Engineer: The target is a bacterial STAS domain-containing protein.

Target sequence: MKSVPFSVASRLVGDAAVIYPKGYLNNLSGESLVKECGIYIGRGITKIVVNFSETDLINSIGISLLLQIIEDLKNIKGTICCTNMSKFLRDTFKMLGLIQYMVVFPVESDALKYLKSGKV

Starting nanobody, numbered sequentially along the chain: DVQLVESGGGLVQPGGSLRLSCAASGFTIRDYIMGWFRQAPGKEREFIGSINGSAGRIFYAVSEKGRFTISRDNSKNTLYLQMNSLRPEDTAVYYCAAIFIDGRRREIYWGQGTLVTVSS

Modelled complex:
Amino acid sequence: MKSVPFSVASRLVGDAAVIYPKGYLNNLSGESLVKECGIYIGRGITKIVVNFSETDLINSIGISLLLQIIEDLKNIKGTICCTNMSKFLRDTFKMLGLIQYMVVFPVESDALKYLKSGKV
Amino acid sequence: DVQLVESGGGLVQPGGSLRLSCAASGFTIRDYIMGWFRQAPGKEREFIGSINGSAGRIFYAVSEKGRFTISRDNSKNTLYLQMNSLRPEDTAVYYCAAIFIDGRRREIYWGQGTLVTVSS
């Protein structure tokens, strides 16, 4: 089995960006994730969904880069939703207090519904 | 042997300040996610904030915004929590923790805690 190279894909859904990190969330994938989020933030997007369906491995550097994204969105009063997290990621994020800065859903569609309802 | 020893707790009046210390031995704090947590009587343990990696990225729980400051002194292998504008609801046992995350491995080491009581 070949190692899967890290990558980040994204799409715009209404006024929300959905970001898809793939692989091990470490220094390389974390930098790509920060860059991709920054592109949307630079366009005025303040609603970000990170779908973790293809990411269930993480290290301390990856966490540090995710914290940068959380802080960047906090500074512009934006919202981050996280979806499709493995139990390991959810437990780790809960332990580190990241859950307080995000809204967690099992699936992407729930996050998009939430973000749509919040514009009232 | 990994050991974390908190100190600096005590009785303080509302509006007052305290500086907590966490002296670490058996490992280098620079290489870990170092965190502060607290547990009020009858409540679950609550994340306060952390400092991560050699660059020293700091992350705070939303509830402690602006009142608490985390720092470290790598030469003394010591983590600090400066707490200002203390309120009675800050009364708790305060714990430091050393957190190691790599891939799917997560280990956490706790100190014994130091009691902070805020009352008039």
């Amino acid at each position: 089995m070949k190692s899967v190279p890290f990558s980040v894909a994204s799409r715009l859904v209404g006024d929300a960006a959905v970001i898809y990190p793939k692989g091990y969330l470490n220094n390389l994938s974390g930098e790509s994730l920060v860059k991709e989020c920054g592109i949307y933030i630079g366009r005025g997007i303040t609603k970000i969904v990170v779908n973790f369906s293809e990411t269930d491995l993480i290290n301390s550097i990856g966490i540090s880069l995710l914290l940068q994204i959380i802080e960047d969105l906090k500074n512009i009063k934006g919202t981050i939703c996280c979806t499709n997290m493995s139990k390991f990621l959810r437990d780790t994020f809960k332990m580190l207090g990241l859950i307080q800065y995000m809204v967690v859903f099992p699936v992407e569609s729930d996050a998009l519904k939430y973000l749509k309802s919040g514009k009232v | 042997d990994v050991q974390l020893v908190e100190s600096g707790g005590g009785l303080v009046q509302p509006g007052g300040s305290l500086r907590l210390s966490c002296a670490a031995s058996g490992f280098t704090i620079r290489d870990y996610i170092m965190g502060w947590f607290r547990q009020a009587p009858g409540k679950e343990r609550e994340f306060i904030g952390s400092i991560n990696g050699s660059a020293g990225r700091i992350f705070y729980a939303v509830s402690e915004k602006g009142r608490f400051t985390i720092s470290r002194d790598n030469s003394k292998n010591t983590l600090y929590l400066q707490m200002n504008s203390l309120r009675p609801e800050d009364t708790a046992v305060y714990y430091c923790a050393a957190i190691f995350i790599d891939g799917r491995r997560r280990e956490i080491y706790w100190g014994q805690g130091t009691l902070v009581t805020v009352s008039s």

Analyst: Every structure and outcome here is a prediction, and none comes from a binding measurement.

Engineer: What does Ile33Lys, in the binder's CDR1, do?

Analyst: It ranks lower than the starting design, which stays as the reference. Ile33 rests against Ser60, Ile63 and Leu96 of the target, while the lysine version has no reliably predicted binding pose. A charged group is probably hard to accommodate on this largely hydrophobic patch.

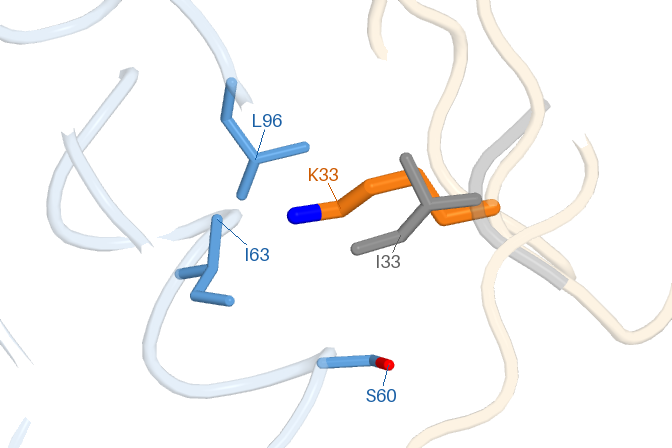
Ile33Lys laid onto the earlier pose beside target Ser60, Ile63 and Leu96, with the old side chain gray, the new one orange and target residues blue. These views use one predicted model apiece and draw its polar contacts as dashes; the discussion ignores those that don't recur across predictions.

Engineer: How about Phe100Lys in CDR3?

Analyst: That design ranks higher and becomes the reference, so Lys100 carries forward. The phenylalanine has no consistent contact with the target, and the lysine only grazes target Ser60, so contacts explain little. A polar side chain may simply suit a position with so little to pack against.

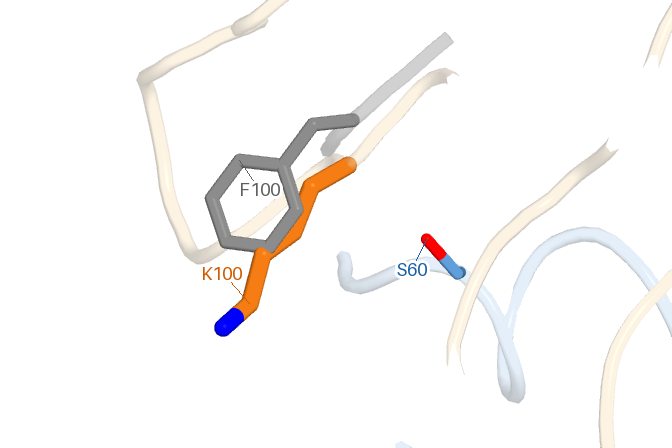
Phe100Lys, shown with target Ser60.

Engineer: What happens with Phe59Tyr in CDR2 together with Arg105Gly in CDR3?

Analyst: The pair ranks lower. Phe59 lies against the target's Leu67, Gly97, Leu98 and Tyr101. Tyrosine keeps only Leu67 of these and adds a hydrogen bond to the backbone of target Ser64. That serine also gains a bond from binder Asn52, while losing a bond and packing from binder Arg57. Position 105 just brushes target Phe88 either way. Lost hydrophobic packing at 59 is a plausible cause, though the two mutations can't be separated.

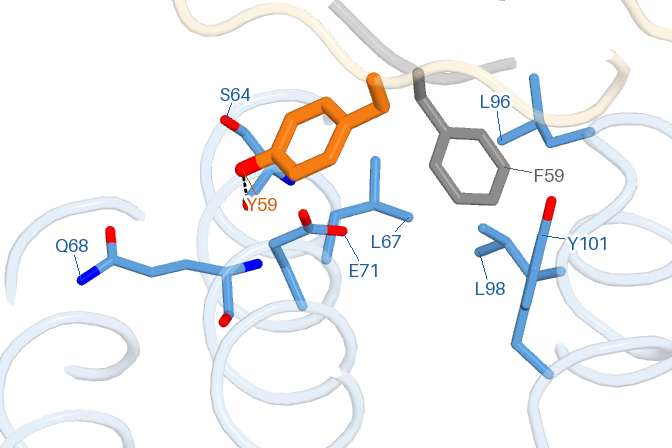
Phe59Tyr among target residues including Ser64, Leu67, Leu98 and Tyr101.

Engineer: And Ile101Val, in CDR3?

Analyst: It ranks below the reference. Ile101 nestles among target Ile58, Asn59, Ile63, Phe88 and Thr92, with its backbone hydrogen-bonded to target Ser60. Valine, one carbon smaller, preserves the backbone bonds but no longer reaches Thr92. Binder Arg57 also loosens its hold on target Ser64, and binder Ile99 leaves target Met95. The site appears to need isoleucine's full reach.

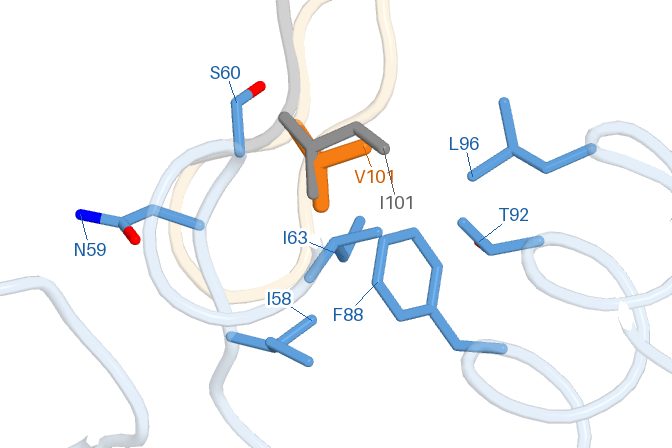
Ile101Val with target Ile58, Asn59, Ser60, Ile63, Phe88 and Thr92.

Engineer: Further along CDR3, how does Arg106Tyr fare?

Analyst: Tyrosine ranks lower. The arginine runs along target Phe88, Thr92 and Met95 and hydrogen-bonds to Thr92. The ring retains Phe88 and Met95 but loses Thr92, and a hydrogen bond to target Ser64 passes from binder Arg57 to Asn52. The cost could lie in the Thr92 contact, or in giving up a flexible, positively charged side chain.

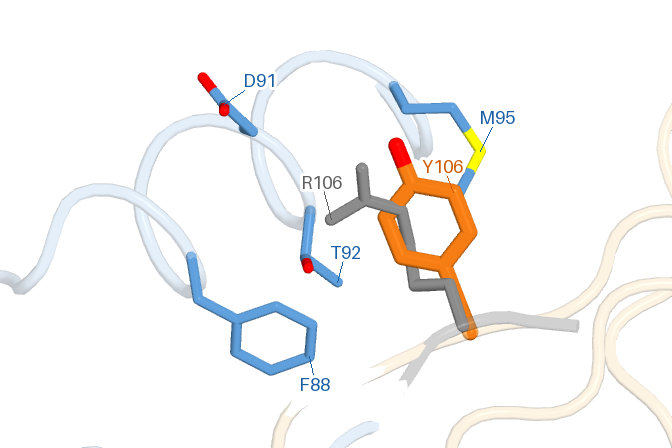
Arg106Tyr beside target Phe88, Asp91, Thr92 and Met95.

Engineer: Suppose Phe59Trp is combined with Arg106Gly.

Analyst: Together they rank lower. The bulkier tryptophan still meets target Leu67 and Tyr101 but misses Gly97 and Leu98. Glycine, having no side chain, gives up target Thr92 and Met95 and hardly reaches Phe88. Both positions shed contacts, so either could be responsible.

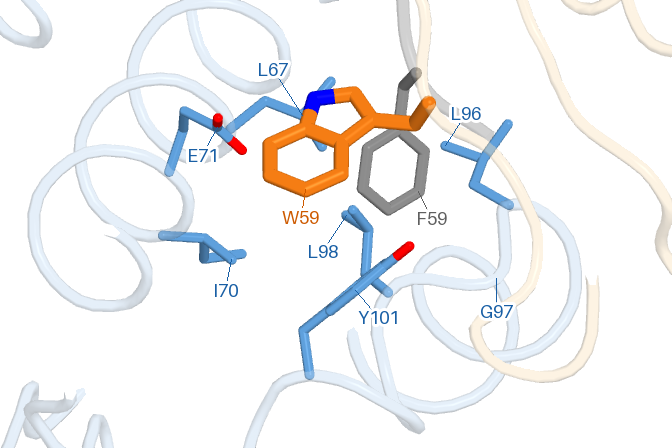
Phe59Trp with target residues including Leu67, Gly97, Leu98 and Tyr101.

Engineer: What does Phe59Pro give?

Analyst: A lower-ranking design, with a shifted pose. Of the phenylalanine's target partners, proline holds only Leu67. The binder's framework Phe47 slides from target Leu96 and Gly97 to Leu98 and Tyr101, binder Ile33 picks up target Ser64, and binder Asn52 loses its bond to the backbone of target Ser60. Proline is probably too short to span the patch, and may also distort the binder's strand.

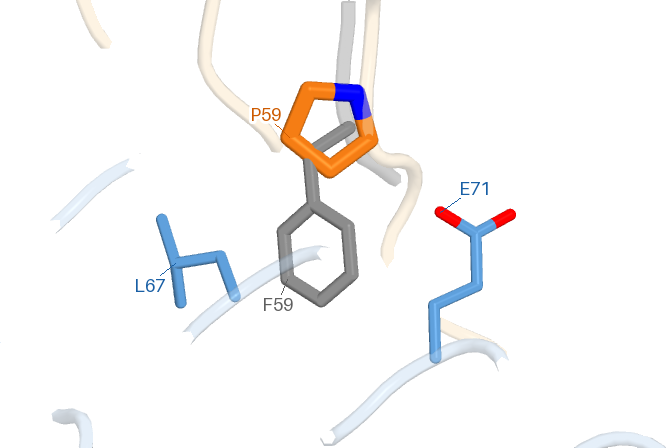
Phe59Pro near target Leu67 and Glu71, with the old binder laid onto the new pose.

Engineer: Where does Arg57Leu, in CDR2, rank?

Analyst: Lower than the reference. Arg57 hydrogen-bonds to target Gln68 and to both the side chain and backbone of target Ser64, while lying against those two and Leu67. Leucine still touches Leu67 and Gln68 but can make none of those bonds, and the salt bridge from binder Arg104 to target Asp56 also disappears. This polar stretch of helix seems to call for more than packing.

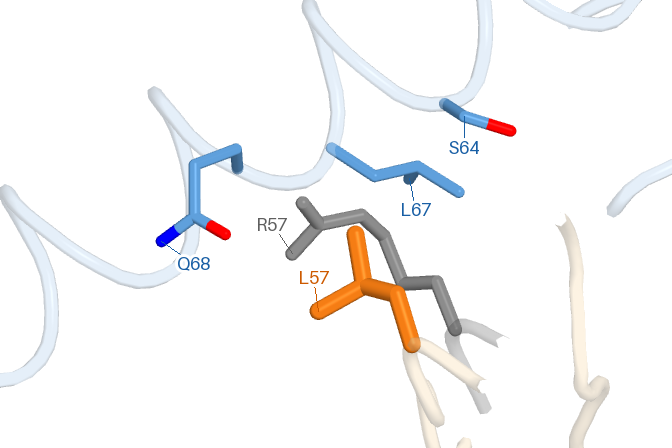
Arg57Leu alongside target Ser64, Leu67 and Gln68.

Engineer: What about Phe59Pro paired with Ile101Leu?

Analyst: That ranks far lower. No dependable pose emerges, so there are no new contacts to compare. In the reference, Phe59 covers the patch around target Leu67 and Leu98, and Ile101 the one around target Ile63 and Phe88. Proline alone is already unfavorable, and disturbing both patches may leave too little to seat the binder.

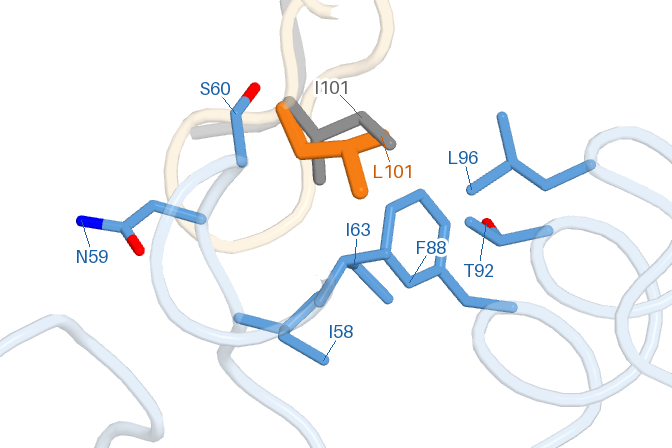
Ile101Leu with target residues including Ile58, Ile63, Phe88 and Thr92.

Engineer: How does Arg106Leu compare with the reference?

Analyst: It ranks lower. Leucine reaches only Met95 on the target, forfeiting the arginine's packing against Phe88 and Thr92 and its hydrogen bond. Binder Ile99 also loses Met95, and binder Arg57 drops a bond to target Ser64. As with tyrosine, an uncharged, largely hydrophobic side chain seems a poor substitute here.

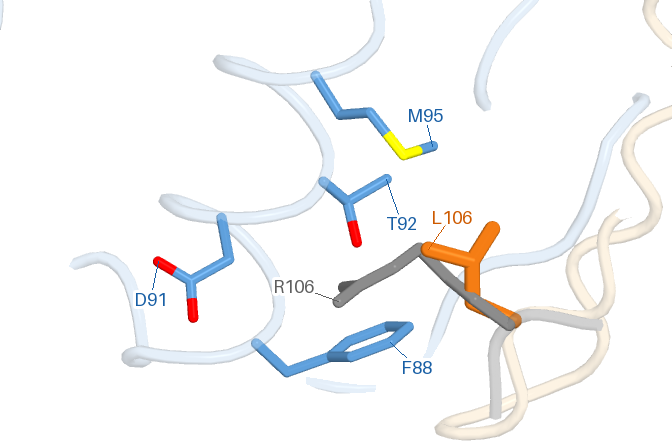
Arg106Leu next to target Phe88, Asp91, Thr92 and Met95.

Engineer: Take Ile33Ser in CDR1 with Gly103Trp in CDR3.

Analyst: This design ranks lower and adopts a different pose. Serine trades the isoleucine's packing against target Ser60 and Leu96 for faint contact with Met95 and Leu96. Gly103 makes backbone hydrogen bonds to target Tyr24 and Ile58, whereas the tryptophan's backbone bonds to Asn59 and Ser60 instead. A large residue may keep the loop from lying as it does with glycine, but the serine could contribute too.

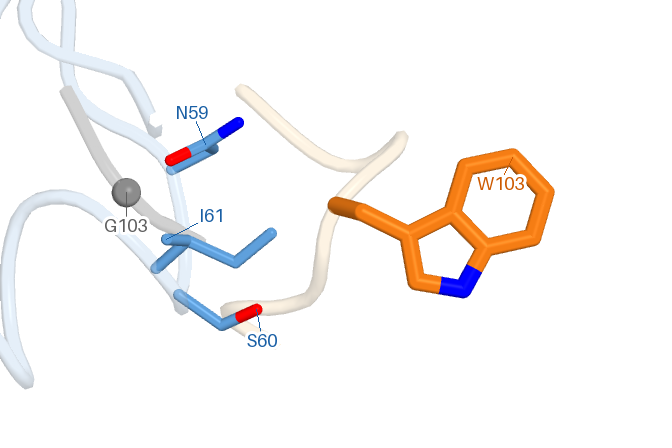
Gly103Trp by target Asn59, Ser60 and Ile61, with the old binder laid onto the new pose.

Engineer: And if the mutation is Phe59Leu?

Analyst: It ranks about the same, and the reference keeps Phe59. Leucine touches the same four target residues, Leu67, Gly97, Leu98 and Tyr101, and binder Arg57 gains a salt bridge to target Glu71. Tyrosine, tryptophan and proline each lose part of that set, which suggests that covering the patch matters more than having an aromatic ring.

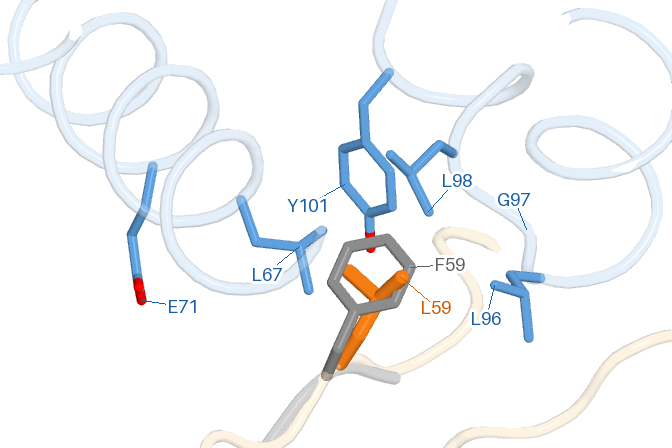
Phe59Leu with target Leu67, Glu71, Gly97, Leu98 and Tyr101.

Engineer: What comes of Asp102Glu and Arg106Lys, both in CDR3?

Analyst: The design ranks higher, and both mutations join Lys100 in the new reference. The contacts don't readily explain it. Asp102's hydrogen bond to target Tyr24 gives way to glancing contact with Tyr24, Ile58 and Asn59. Lysine keeps target Phe88 and Met95 but loses Thr92, while the binder's framework Phe37 gains packing against Met95. Tyrosine at 106 has the same partners as lysine yet ranks lower, so charge or flexibility may count for more than the Thr92 bond. Still, neither mutation can be credited alone.

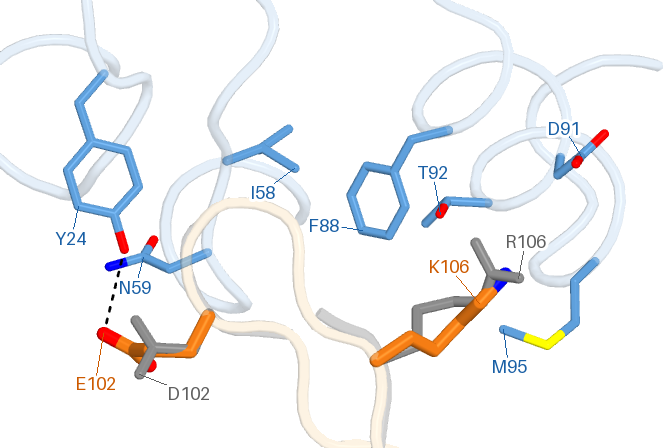
Arg106Lys and Asp102Glu with target Tyr24, Ile58, Asn59, Phe88, Thr92 and Met95.

Engineer: On that background, how do Ile101Leu and Gly103Phe do?

Analyst: They rank far lower. Leucine, the same size as isoleucine but branched differently, keeps target Asn59, Ile63 and Thr92 while losing Ile58, Phe88 and the backbone-to-backbone bond with Ser60. Phenylalanine leans on target Tyr24 but lacks the glycine's backbone bonds to Tyr24 and Ile58. Binder Ile33 gains target Ile63. The likely problem is that CDR3 no longer pairs with the target's backbone, though each mutation's share is unknown.

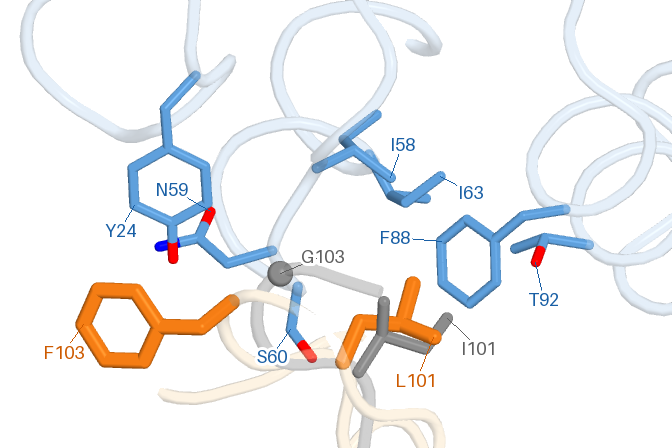
Ile101Leu and Gly103Phe among target residues including Tyr24, Ile58, Ser60 and Phe88.

Engineer: What is the effect of Ile99Tyr, near the start of CDR3?

Analyst: It ranks far below the reference. Ile99 sits against target Met95, and with tyrosine the binder can't be placed with any confidence. There may be too little room for a large, rigid ring.

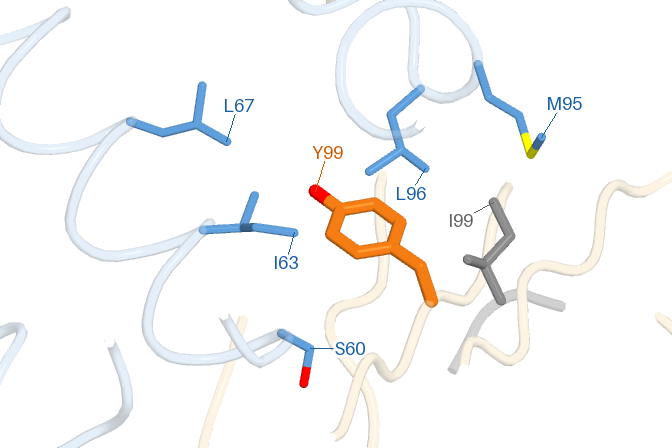
Ile99Tyr with target Ser60, Ile63, Leu67, Met95 and Leu96.

Engineer: Back in CDR2, what about Arg57His?

Analyst: Histidine ranks lower. It touches only target Leu67, losing the arginine's packing and hydrogen bonds with Ser64 and Gln68. Although histidine can form hydrogen bonds, it is much shorter. Taken with the leucine result, this suggests the position needs both length and a polar tip.

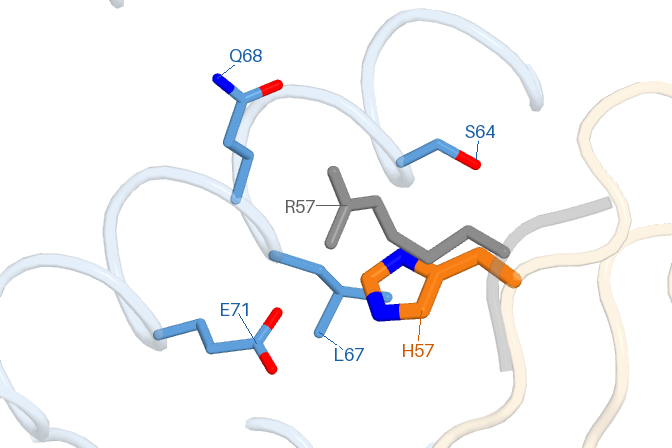
Arg57His beside target Ser64, Leu67, Gln68 and Glu71.

Engineer: How does Ile99Phe turn out?

Analyst: That design ranks far lower. The ring settles on target Leu96 instead of Met95, and its binder neighbors rearrange: Ile33 and Phe47 lose Leu96 and gain target Ile63 and Tyr101 respectively, while Phe37 moves from Met95 to Leu96. Since phenylalanine and tyrosine both fare so poorly, crowding is a likelier cause than tyrosine's hydroxyl.

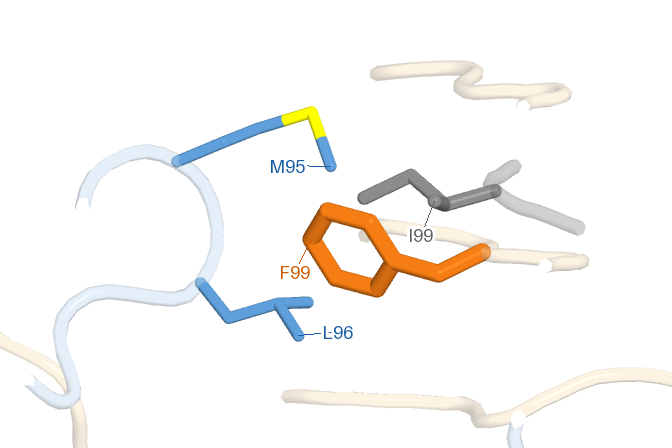
Ile99Phe with target Met95 and Leu96.

Engineer: And Asn52Tyr, in CDR2?

Analyst: It ranks higher, so Tyr52 enters the reference. The asparagine offers a hydrogen bond to the backbone of target Ser60. Tyrosine exchanges that for packing against Ile63, Ser64 and Leu67 along the target helix. Covering this partly hydrophobic face with a broad ring is probably worth more than the polar contact it replaces.

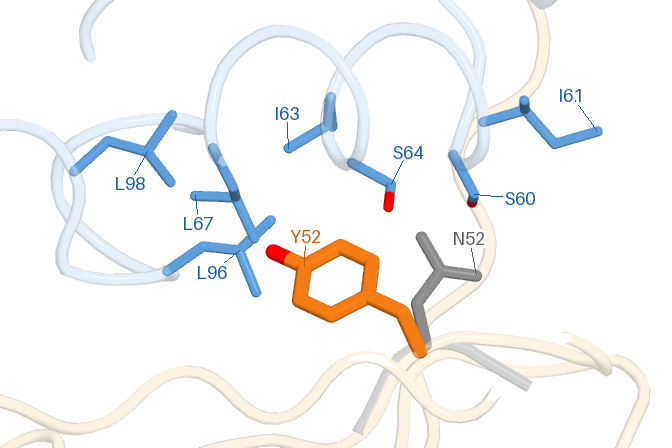
Asn52Tyr with target residues including Ser60, Ile63, Ser64 and Leu67.

Engineer: What does Tyr52Leu do at the same position?

Analyst: Leucine ranks lower, and the tyrosine stays. The smaller side chain keeps target Ser64 and Leu67 but falls short of Ile63, although binder Arg104 gains contact with target Phe88. Hydrophobic character alone seems insufficient, and the ring's reach to Ile63 may be the difference.

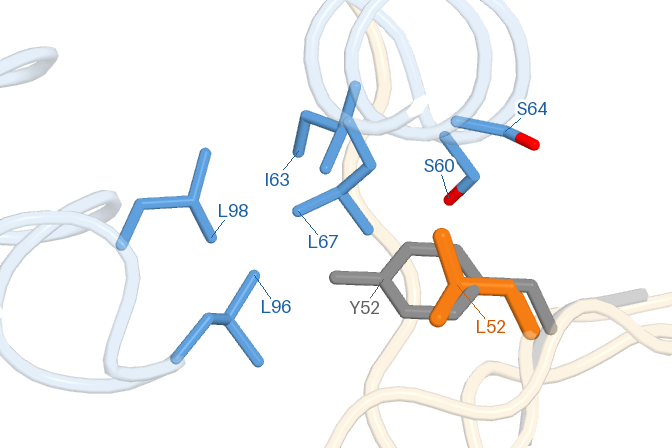
Tyr52Leu near target Ser60, Ile63, Ser64 and Leu67.

Engineer: Which design is best overall?

Analyst: The one carrying Asn52Tyr, Phe100Lys, Asp102Glu and Arg106Lys. It ranks far higher than the start, and its interface is predicted with confidence.

Final sequence: DVQLVESGGGLVQPGGSLRLSCAASGFTIRDYIMGWFRQAPGKEREFIGSIYGSAGRIFYAVSEKGRFTISRDNSKNTLYLQMNSLRPEDTAVYYCAAIKIEGRRKEIYWGQGTLVTVSS

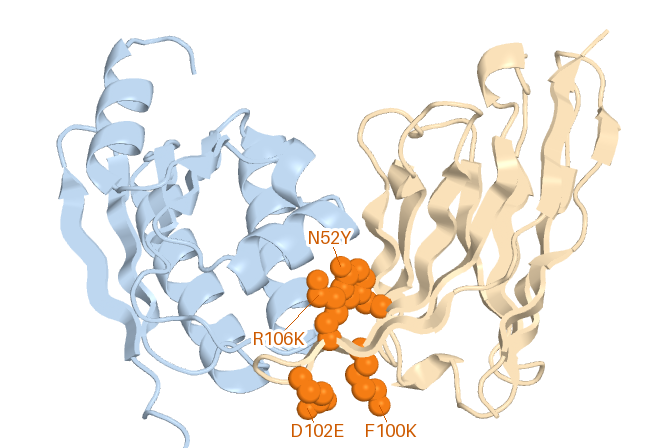
The whole final complex, with the target pale blue, the binder pale orange and the side chains that differ from the start as orange spheres.

Engineer: So what does this target want from a binder?

Analyst: The predictions favor closely fitted hydrophobic packing supported by hydrogen bonds. In CDR3, that means isoleucine at 101 and glycine at 103, pairing with the backbone of target Ser60 and Ile58, and a compact isoleucine at 99 against target Met95. A flexible, positive side chain appears to suit 106, lysine is preferred to phenylalanine at 100, and binder Arg104 supplies a salt bridge to target Asp56.

In CDR2, they favor tyrosine at 52 across target Ile63 and Leu67, arginine at 57 bonding to target Ser64 and Gln68, and phenylalanine or leucine at 59 spanning target Leu67, Gly97, Leu98 and Tyr101. The binder's Ile33, Phe37, Phe47 and Ile108 complete the nonpolar cover over target Met95 and Leu96.

The predictions argue most strongly against aromatic rings at 99, and against leucine at 101 in the pairings seen here. They also disfavor lysine at 33, shorter side chains at 57, proline at 59, valine at 101 and uncharged residues at 106. Bulky residues at 103 look worth avoiding too, though that evidence comes only from paired mutations.